# Nanobody replacements against a DUF600 domain-containing protein

Target, a DUF600 domain-containing protein: MTYEDLYRRIAQIVFSCGPKGARELIVKAELFADDEGGEYQFDYLDENGEPDWFEPDAQAIGDLTEALKDFQQYFVDNEMTEGKPVWNKCIVVINVPEESISIDVQYE

Starting nanobody (VHH), numbered sequentially along the chain: QLQLVESGGGLVQAGGSLRLSCTASGSTYDMGWFRQGPGKEREFVAYINGISGRTYYADSVKGRFTISRDNAKNTLYLQMNSLKSEDTAVYYCAAVGGFRGFPFVWGKGTRVTVSS

Folding the sequences together gives this model.
Amino acid sequence: MTYEDLYRRIAQIVFSCGPKGARELIVKAELFADDEGGEYQFDYLDENGEPDWFEPDAQAIGDLTEALKDFQQYFVDNEMTEGKPVWNKCIVVINVPEESISIDVQYE
Amino acid sequence: QLQLVESGGGLVQAGGSLRLSCTASGSTYDMGWFRQGPGKEREFVAYINGISGRTYYADSVKGRFTISRDNAKNTLYLQMNSLKSEDTAVYYCAAVGGFRGFPFVWGKGTRVTVSS
């Protein structure tokens, strides 16, 4: 799976589970090392720019976890970790009207 | 329709330096550089996050290559130092061009040849 495919896959999962009328979606994820899933925070800005939170269903969270673990594996497979543990935290931001995505991976 | 145009490739001796540029026709978020060497698959080189400006690199180039961008000029750079023969490749600029039906937008590439 290419870097591009992973970006698209993550974006489509997050966009599909965002509240109607949301202008921005923000996902903070921490993935656990032993396939225990992850810890997630899902926030959005509504049509008036006011912040709130949302909770995707279990299928969407499972799909997102699988996609993010595949993204971790991309870093390992492409030798982007300096032989150290791959990142386990990231922030995904989607600008809904502009269809823009940013994925900020955080090493630690 | 977003377009990316790379420049700055050429022939350089091992140990030398080159700076690649990639000019975007419009605003972008995350951007990166990829390369394809002879008989090889396209591989990741470097990435810059469009919001935080955080960068990361393939292990093979870390410490030698630096990605940066000038948002006012919609231009992405790759400074390549201490070049090695294994850096010989066509270098491609990439950006996110949308996610509902659009792939990444790719430049046409700029060739870098490193001679011993």

All structures and effects here come from computation and interface scoring, with no experimental measurement.

1. The binder replacements G50→S and R54→L are strongly disfavored against the starting design, which remains the parent. Binder G50 only grazes target S102, while R54 lies against target D104 and forms a salt bridge with it. The mutant has no reliable modelled placement. Leucine cannot supply the charge pair, a plausible cause, although the two replacements are not separated.

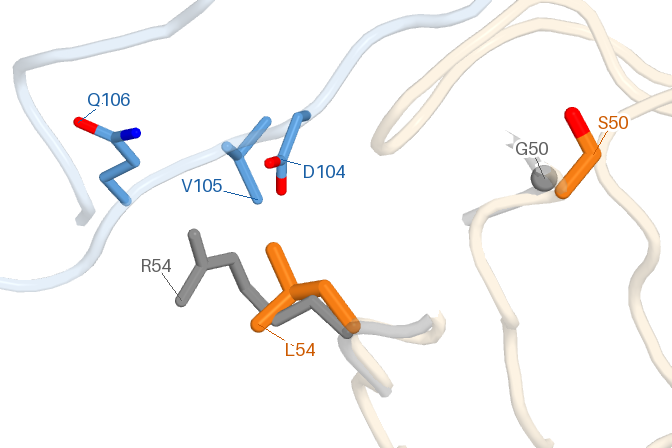
R54→L and G50→S overlaid on the parent's pose near target D104, V105 and Q106, with old side chains gray, new ones orange and target residues blue. Throughout, dashed lines are the polar contacts of just the one model drawn; some don't hold up in repeat predictions, and the text doesn't count them.

2. With I51→F, S52→N and G98→P, the mutant is inferior by the score and is set aside. Binder F51 covers target V93 and S102 as isoleucine does, and N52 keeps the hydrogen bond to target D104. Proline rests on target E98, whereas glycine only brushes target E99. These contacts do not explain the decline.

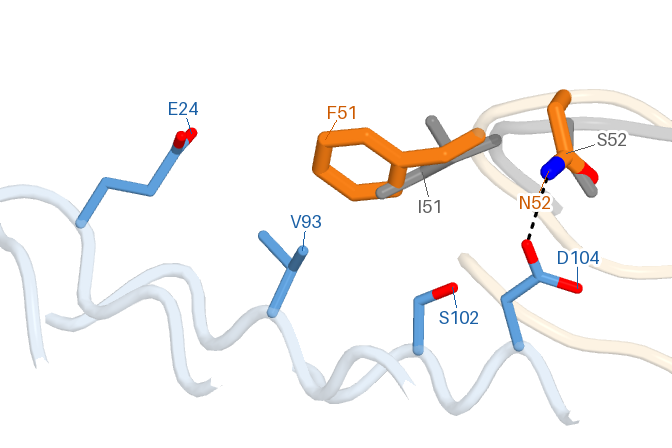
I51→F and S52→N with target V93, S102 and D104.

3. Combining N49→Y and S52→K is predicted to be very damaging, so the parent stays. Binder N49 hydrogen-bonds to target S102 and the backbone of I103 and sits against D104, which also takes a hydrogen bond from binder S52. The mutant cannot be placed with confidence. Two larger side chains may not fit this close polar network along a target strand.

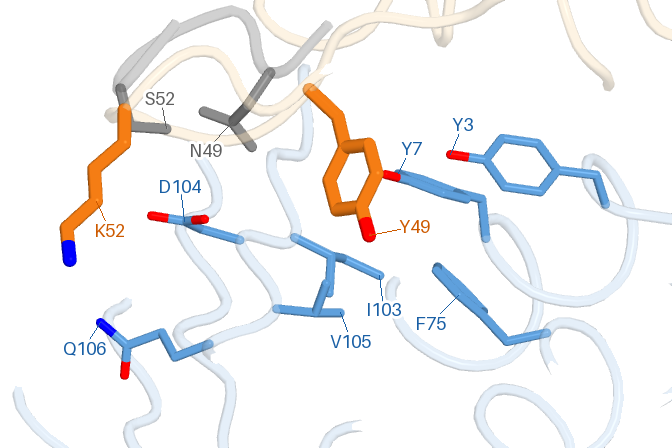
N49→Y and S52→K with target I103, D104 and V105.

4. After F104→Y, predicted affinity is much lower, and phenylalanine is retained. Binder F104 nestles against Y3, E4 and Y7 on a target helix, with a hydrogen bond from its backbone to E4. No dependable complex emerges for the mutant. Tyrosine adds only a hydroxyl, which suggests that the site lacks either room or a polar partner for it.

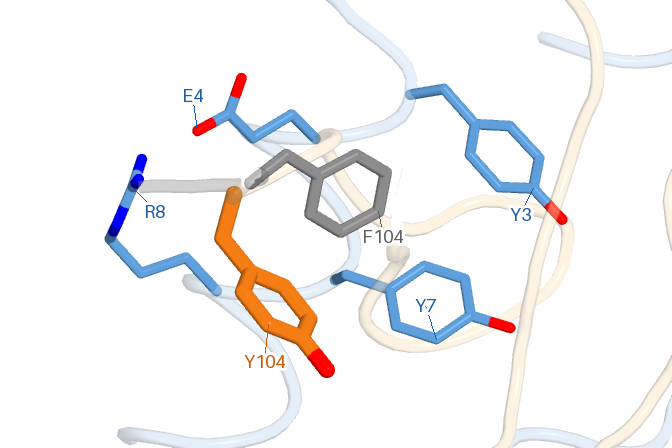
F104→Y overlaid on the parent's pose near target Y3, E4, Y7 and R8.

5. The calculation strongly disfavors D30→V, and the parent is unchanged. Binder D30 contacts and hydrogen-bonds to target Y7 and S102 and also bonds to the backbone of I103, linking a helix and a strand. A valine side chain can make none of these hydrogen bonds, which probably explains why the mutant finds no convincing position on the target.

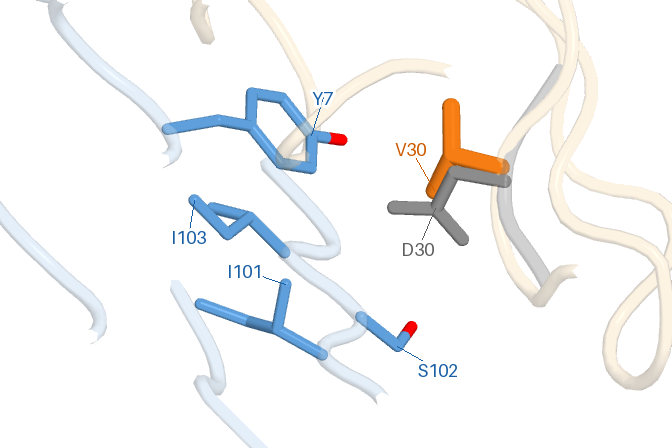
D30→V overlaid on the parent's pose near target Y7, S102 and I103.

6. Together, F99→G, R100→N and G101→K are predicted to be advantageous, and this mutant becomes the parent. Beforehand, binder F99 skims target E99, R100 lies against target F15 and E99 with a salt bridge to the latter, and G101 has no lasting contact. Afterwards, G99 makes a backbone-to-backbone hydrogen bond with target E98, and N100 and K101 each bond through their backbone to target E99. Elsewhere, binder Y47 loses its packing against target Y3. The main-chain bonds appear to outweigh the lost salt bridge, but no single replacement can be credited.

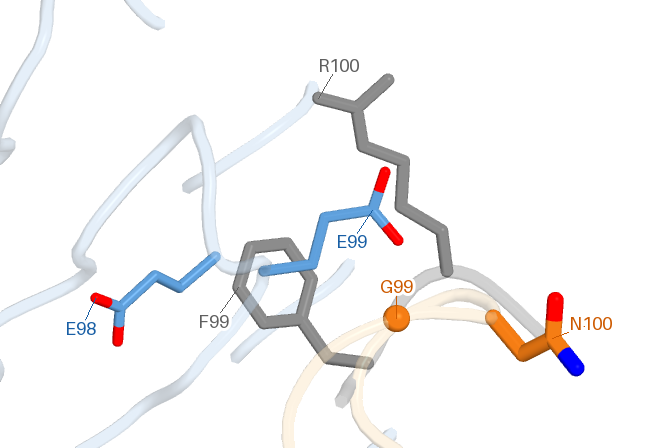
F99→G and R100→N near target E98 and E99, with the old binder overlaid on the new pose.

7. The mutant carrying D30→W and N100→Y is far inferior by the score and is dropped. Its placement is too uncertain to read contacts from. In the parent, binder D30 bonds to target Y7, S102 and I103, and the N100 backbone bonds to target E99. Tyrosine could in principle keep a backbone bond, so bulky tryptophan in the aspartate's polar site is the likelier problem.

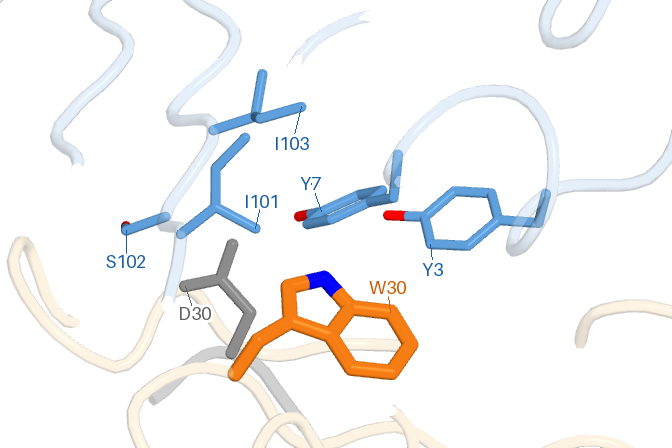
D30→W overlaid on the parent's pose near target Y3, Y7, S102 and I103.

8. Pairing D30→S with V96→T gives much lower predicted affinity, and neither is kept. Binder D30 and V96 both touch target Y7 in the parent, while the mutant yields no trustworthy arrangement. Serine is polar but may be too short, or lack the necessary charge, to reproduce the aspartate's bonds. Threonine also brings a hydroxyl into a nonpolar contact.

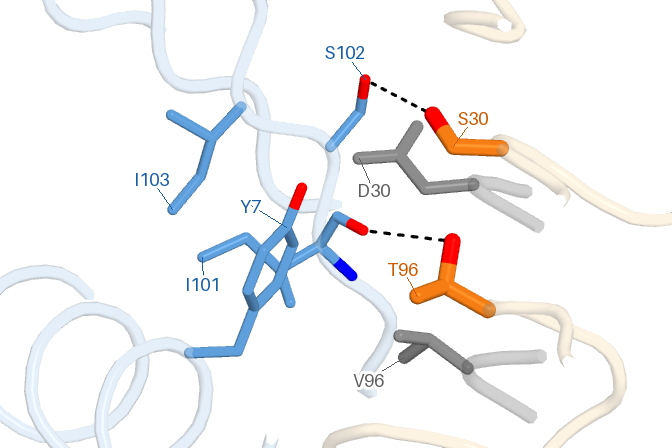
D30→S and V96→T with target Y7, I101, S102 and I103.

9. R54→L, G98→Y and F102→W are jointly predicted to be highly damaging, leaving the parent in place. There, binder R54 pairs with target D104, G98 lightly touches target E98 and E99, and F102 fits among target A11, F15, I94, E99, S100 and I101. The mutant has no reliable placement. Tryptophan may overfill that largely hydrophobic pocket, but the lost salt bridge or the added bulk at position 98 could also be responsible.

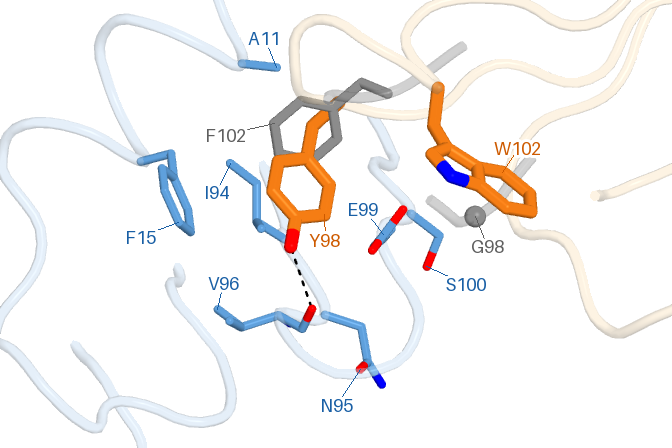
F102→W and G98→Y with target A11, F15, I94 and E99.

10. V96→I with N100→R is predicted to be tolerated, with essentially no change, and the parent stays. Isoleucine reaches target Y3 as well as Y7, while arginine loses the backbone bond to target E99 and hardly meets it. Binder G97 gains a main-chain bond with target I101, and D30 stops packing against target Y7. The gains and losses seem to cancel.

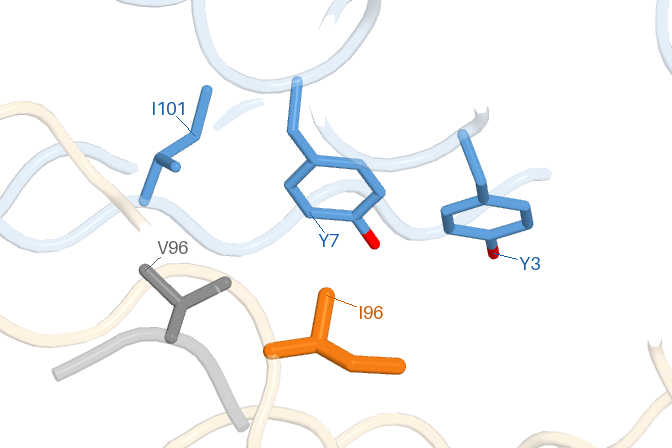
V96→I with target Y3, Y7 and I101.

11. S52→G is heavily disfavored by the calculation and is not carried forward. Binder S52 hydrogen-bonds to target D104, and with glycine the complex cannot be modelled confidently. Loss of the hydroxyl is the simplest explanation, though a more flexible loop may contribute.

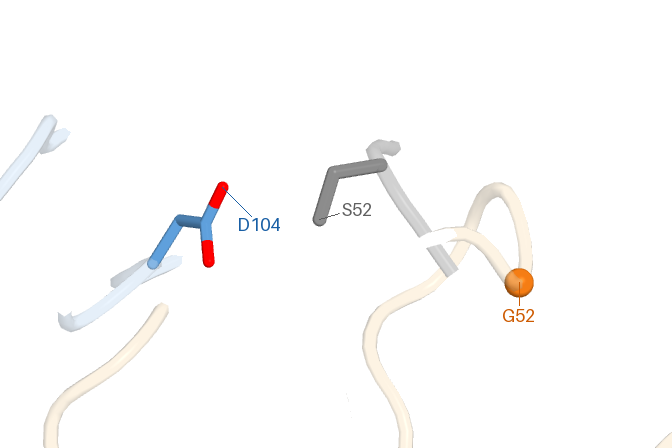
S52→G overlaid on the parent's pose near target D104.

12. For D30→I, predicted affinity is far lower, so aspartate remains. The parent's bonds to target Y7, S102 and the I103 backbone depend on a polar side chain, and the mutant settles into no credible pose. As with valine, a branched hydrocarbon probably leaves those target groups without a partner.

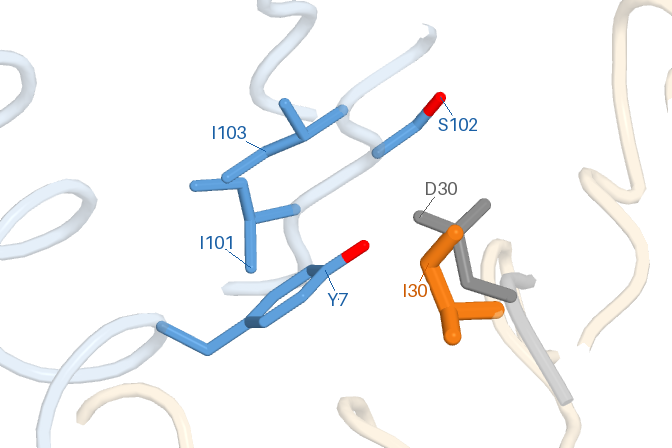
D30→I with target Y7, S102 and I103.

13. With Y56→W and G98→V, the mutant is superior by the score and becomes the parent. Binder Y56 hydrogen-bonds to target Y3 and lies against F75, M80 and V105, of which tryptophan keeps F75 and V105. Valine rests on target E98, which glycine scarcely reaches. Binder D59 now meets target M80, and F102 gains a backbone-to-backbone bond with target E99 as N100 loses its own bond there. Better seating of the loop around V98 may explain the gain, but neither replacement is tested alone.

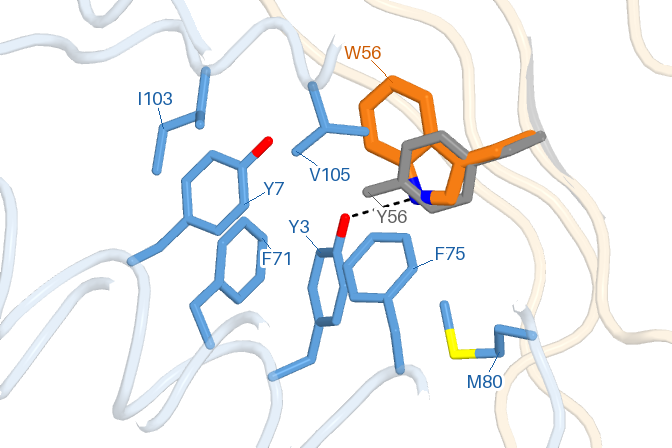
Y56→W with target Y3, F75, M80 and V105.

14. The set Y29→D, D30→L and S52→K is predicted to be severely damaging and is discarded. In the parent, binder Y29 bonds to target N95 and E98 and leans on S100, D30 bonds to target Y7, S102 and I103, and S52 bonds to target D104. The mutant's position is unresolved. Disturbing all these sites at once is a likely cause, consistent with the single replacements at positions 30 and 52.

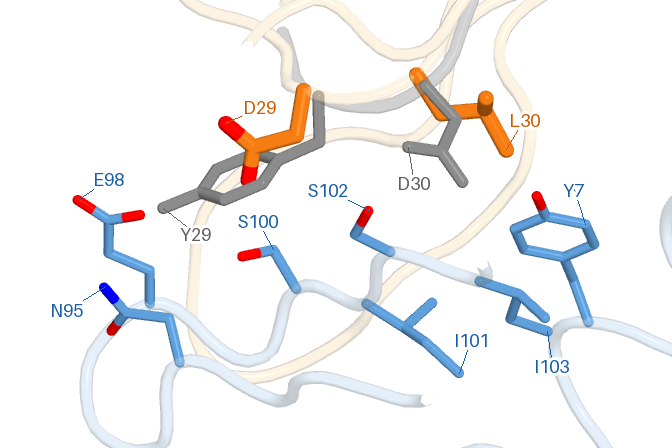
D30→L and Y29→D overlaid on the parent's pose near target Y7, N95, E98 and S102.

15. Y47→H, G97→A and F102→H make a mutant far inferior by the score, and the parent is retained. Binder H47 still lies against target Y7 but trades packing on Y3 for a hydrogen bond. Position 97 shifts a faint contact from target S100 to E99. H102 has no persistent contact, giving up both the pocket around target F15 and the backbone bond to E99. Binder Y29 exchanges its hydrogen bonds for packing, and D30 loses its bond to target S102. The vacated pocket may matter most, since histidine is smaller and more polar than phenylalanine.

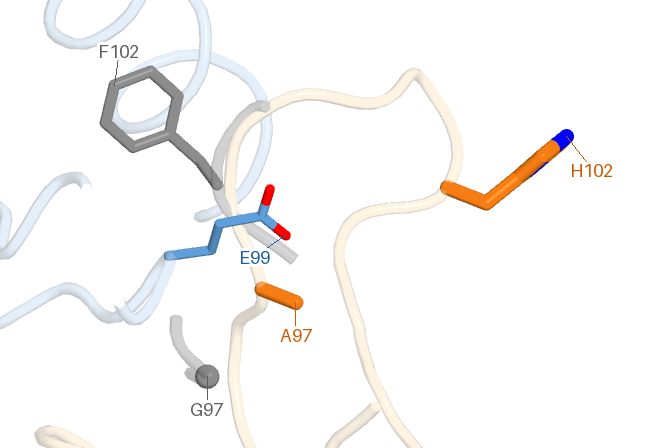
F102→H and G97→A near target E99, with the old binder overlaid on the new pose.

16. S52→G, now made in the parent carrying W56 and V98, again gives much lower predicted affinity, and serine stays. Glycine loses the hydrogen bond and only brushes target D104. Binder Y29 loses its bonds to target N95 and E98, and D59 loses its backbone bond with target E79 while sitting near that residue's like charge. Binder N100 regains its bond to target E99. These distant changes suggest that S52 helps set the position of the whole binder.

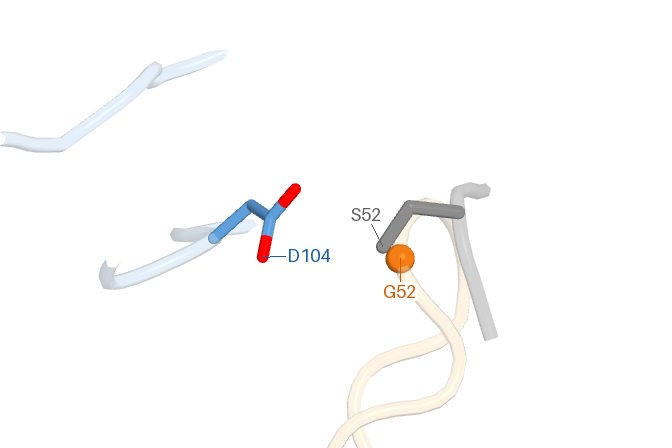
S52→G with target D104.

17. P103→A is favored by the calculation and is carried forward. Proline only grazes target E99, whereas alanine sits against R8 on the target helix. The backbone bond from binder F104 to target E4, seen in the starting design, reappears. Binder Y29 gains packing with target I101 and S102 while losing its bond to E98. Removing the proline ring may free the backbone to settle against the helix.

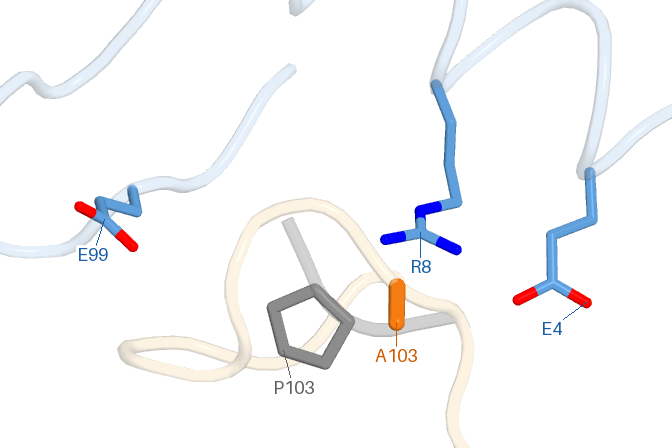
P103→A with target E4, R8 and E99.

The best design overall is mutant 17, which carries Y56→W, G98→V, F99→G, R100→N, G101→K and P103→A. It is far superior to the starting design by the score, and its interface is predicted with confidence.

Final sequence: QLQLVESGGGLVQAGGSLRLSCTASGSTYDMGWFRQGPGKEREFVAYINGISGRTWYADSVKGRFTISRDNAKNTLYLQMNSLKSEDTAVYYCAAVGVGNKFAFVWGKGTRVTVSS

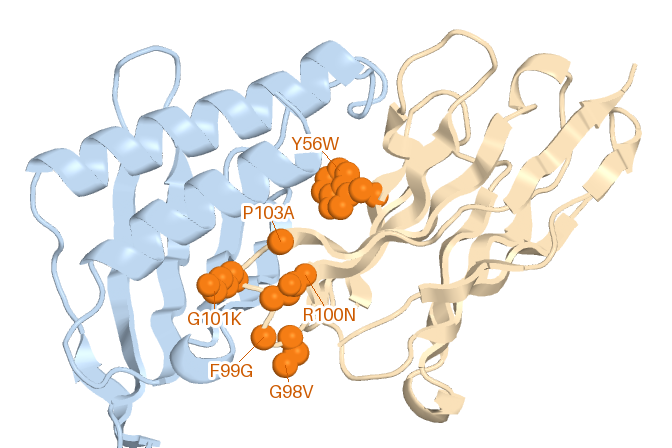
The whole final complex, with the target pale blue, the binder pale orange and the side chains that differ from the start as orange spheres.

Against this target, the predictions favor a compact polar network facing strand residues S102 to D104. The clearest preferences are aspartate at binder position 30, which also reaches target Y7, and a small hydrogen-bonding side chain at 52, where serine meets target D104. Binder N49 and the positively charged R54 complete the network, although they are only ever changed alongside other residues.

Around this network, the models favor aromatic packing. Binder F104 lies on the helix bearing target Y3 and Y7, supported by F34, F44 and V96. Binder F102 fills the pocket by target A11, F15 and I94, and W56 covers target F75, V105 and Y107. Binder D59 and K62, never varied, hold the target loop from E79 to E82. In the binder loop from 98 to 103, the favored combination has V98 against target E98, backbone bonds from G99 and F102 to target E98 and E99, and alanine at 103 against target R8.

The predictions argue most directly against valine or isoleucine at binder position 30, glycine at 52 and tyrosine at 104. Combined replacements also count, less specifically, against serine, leucine or tryptophan at 30, tyrosine at 49, lysine at 52, leucine at 54, and tryptophan or histidine at 102.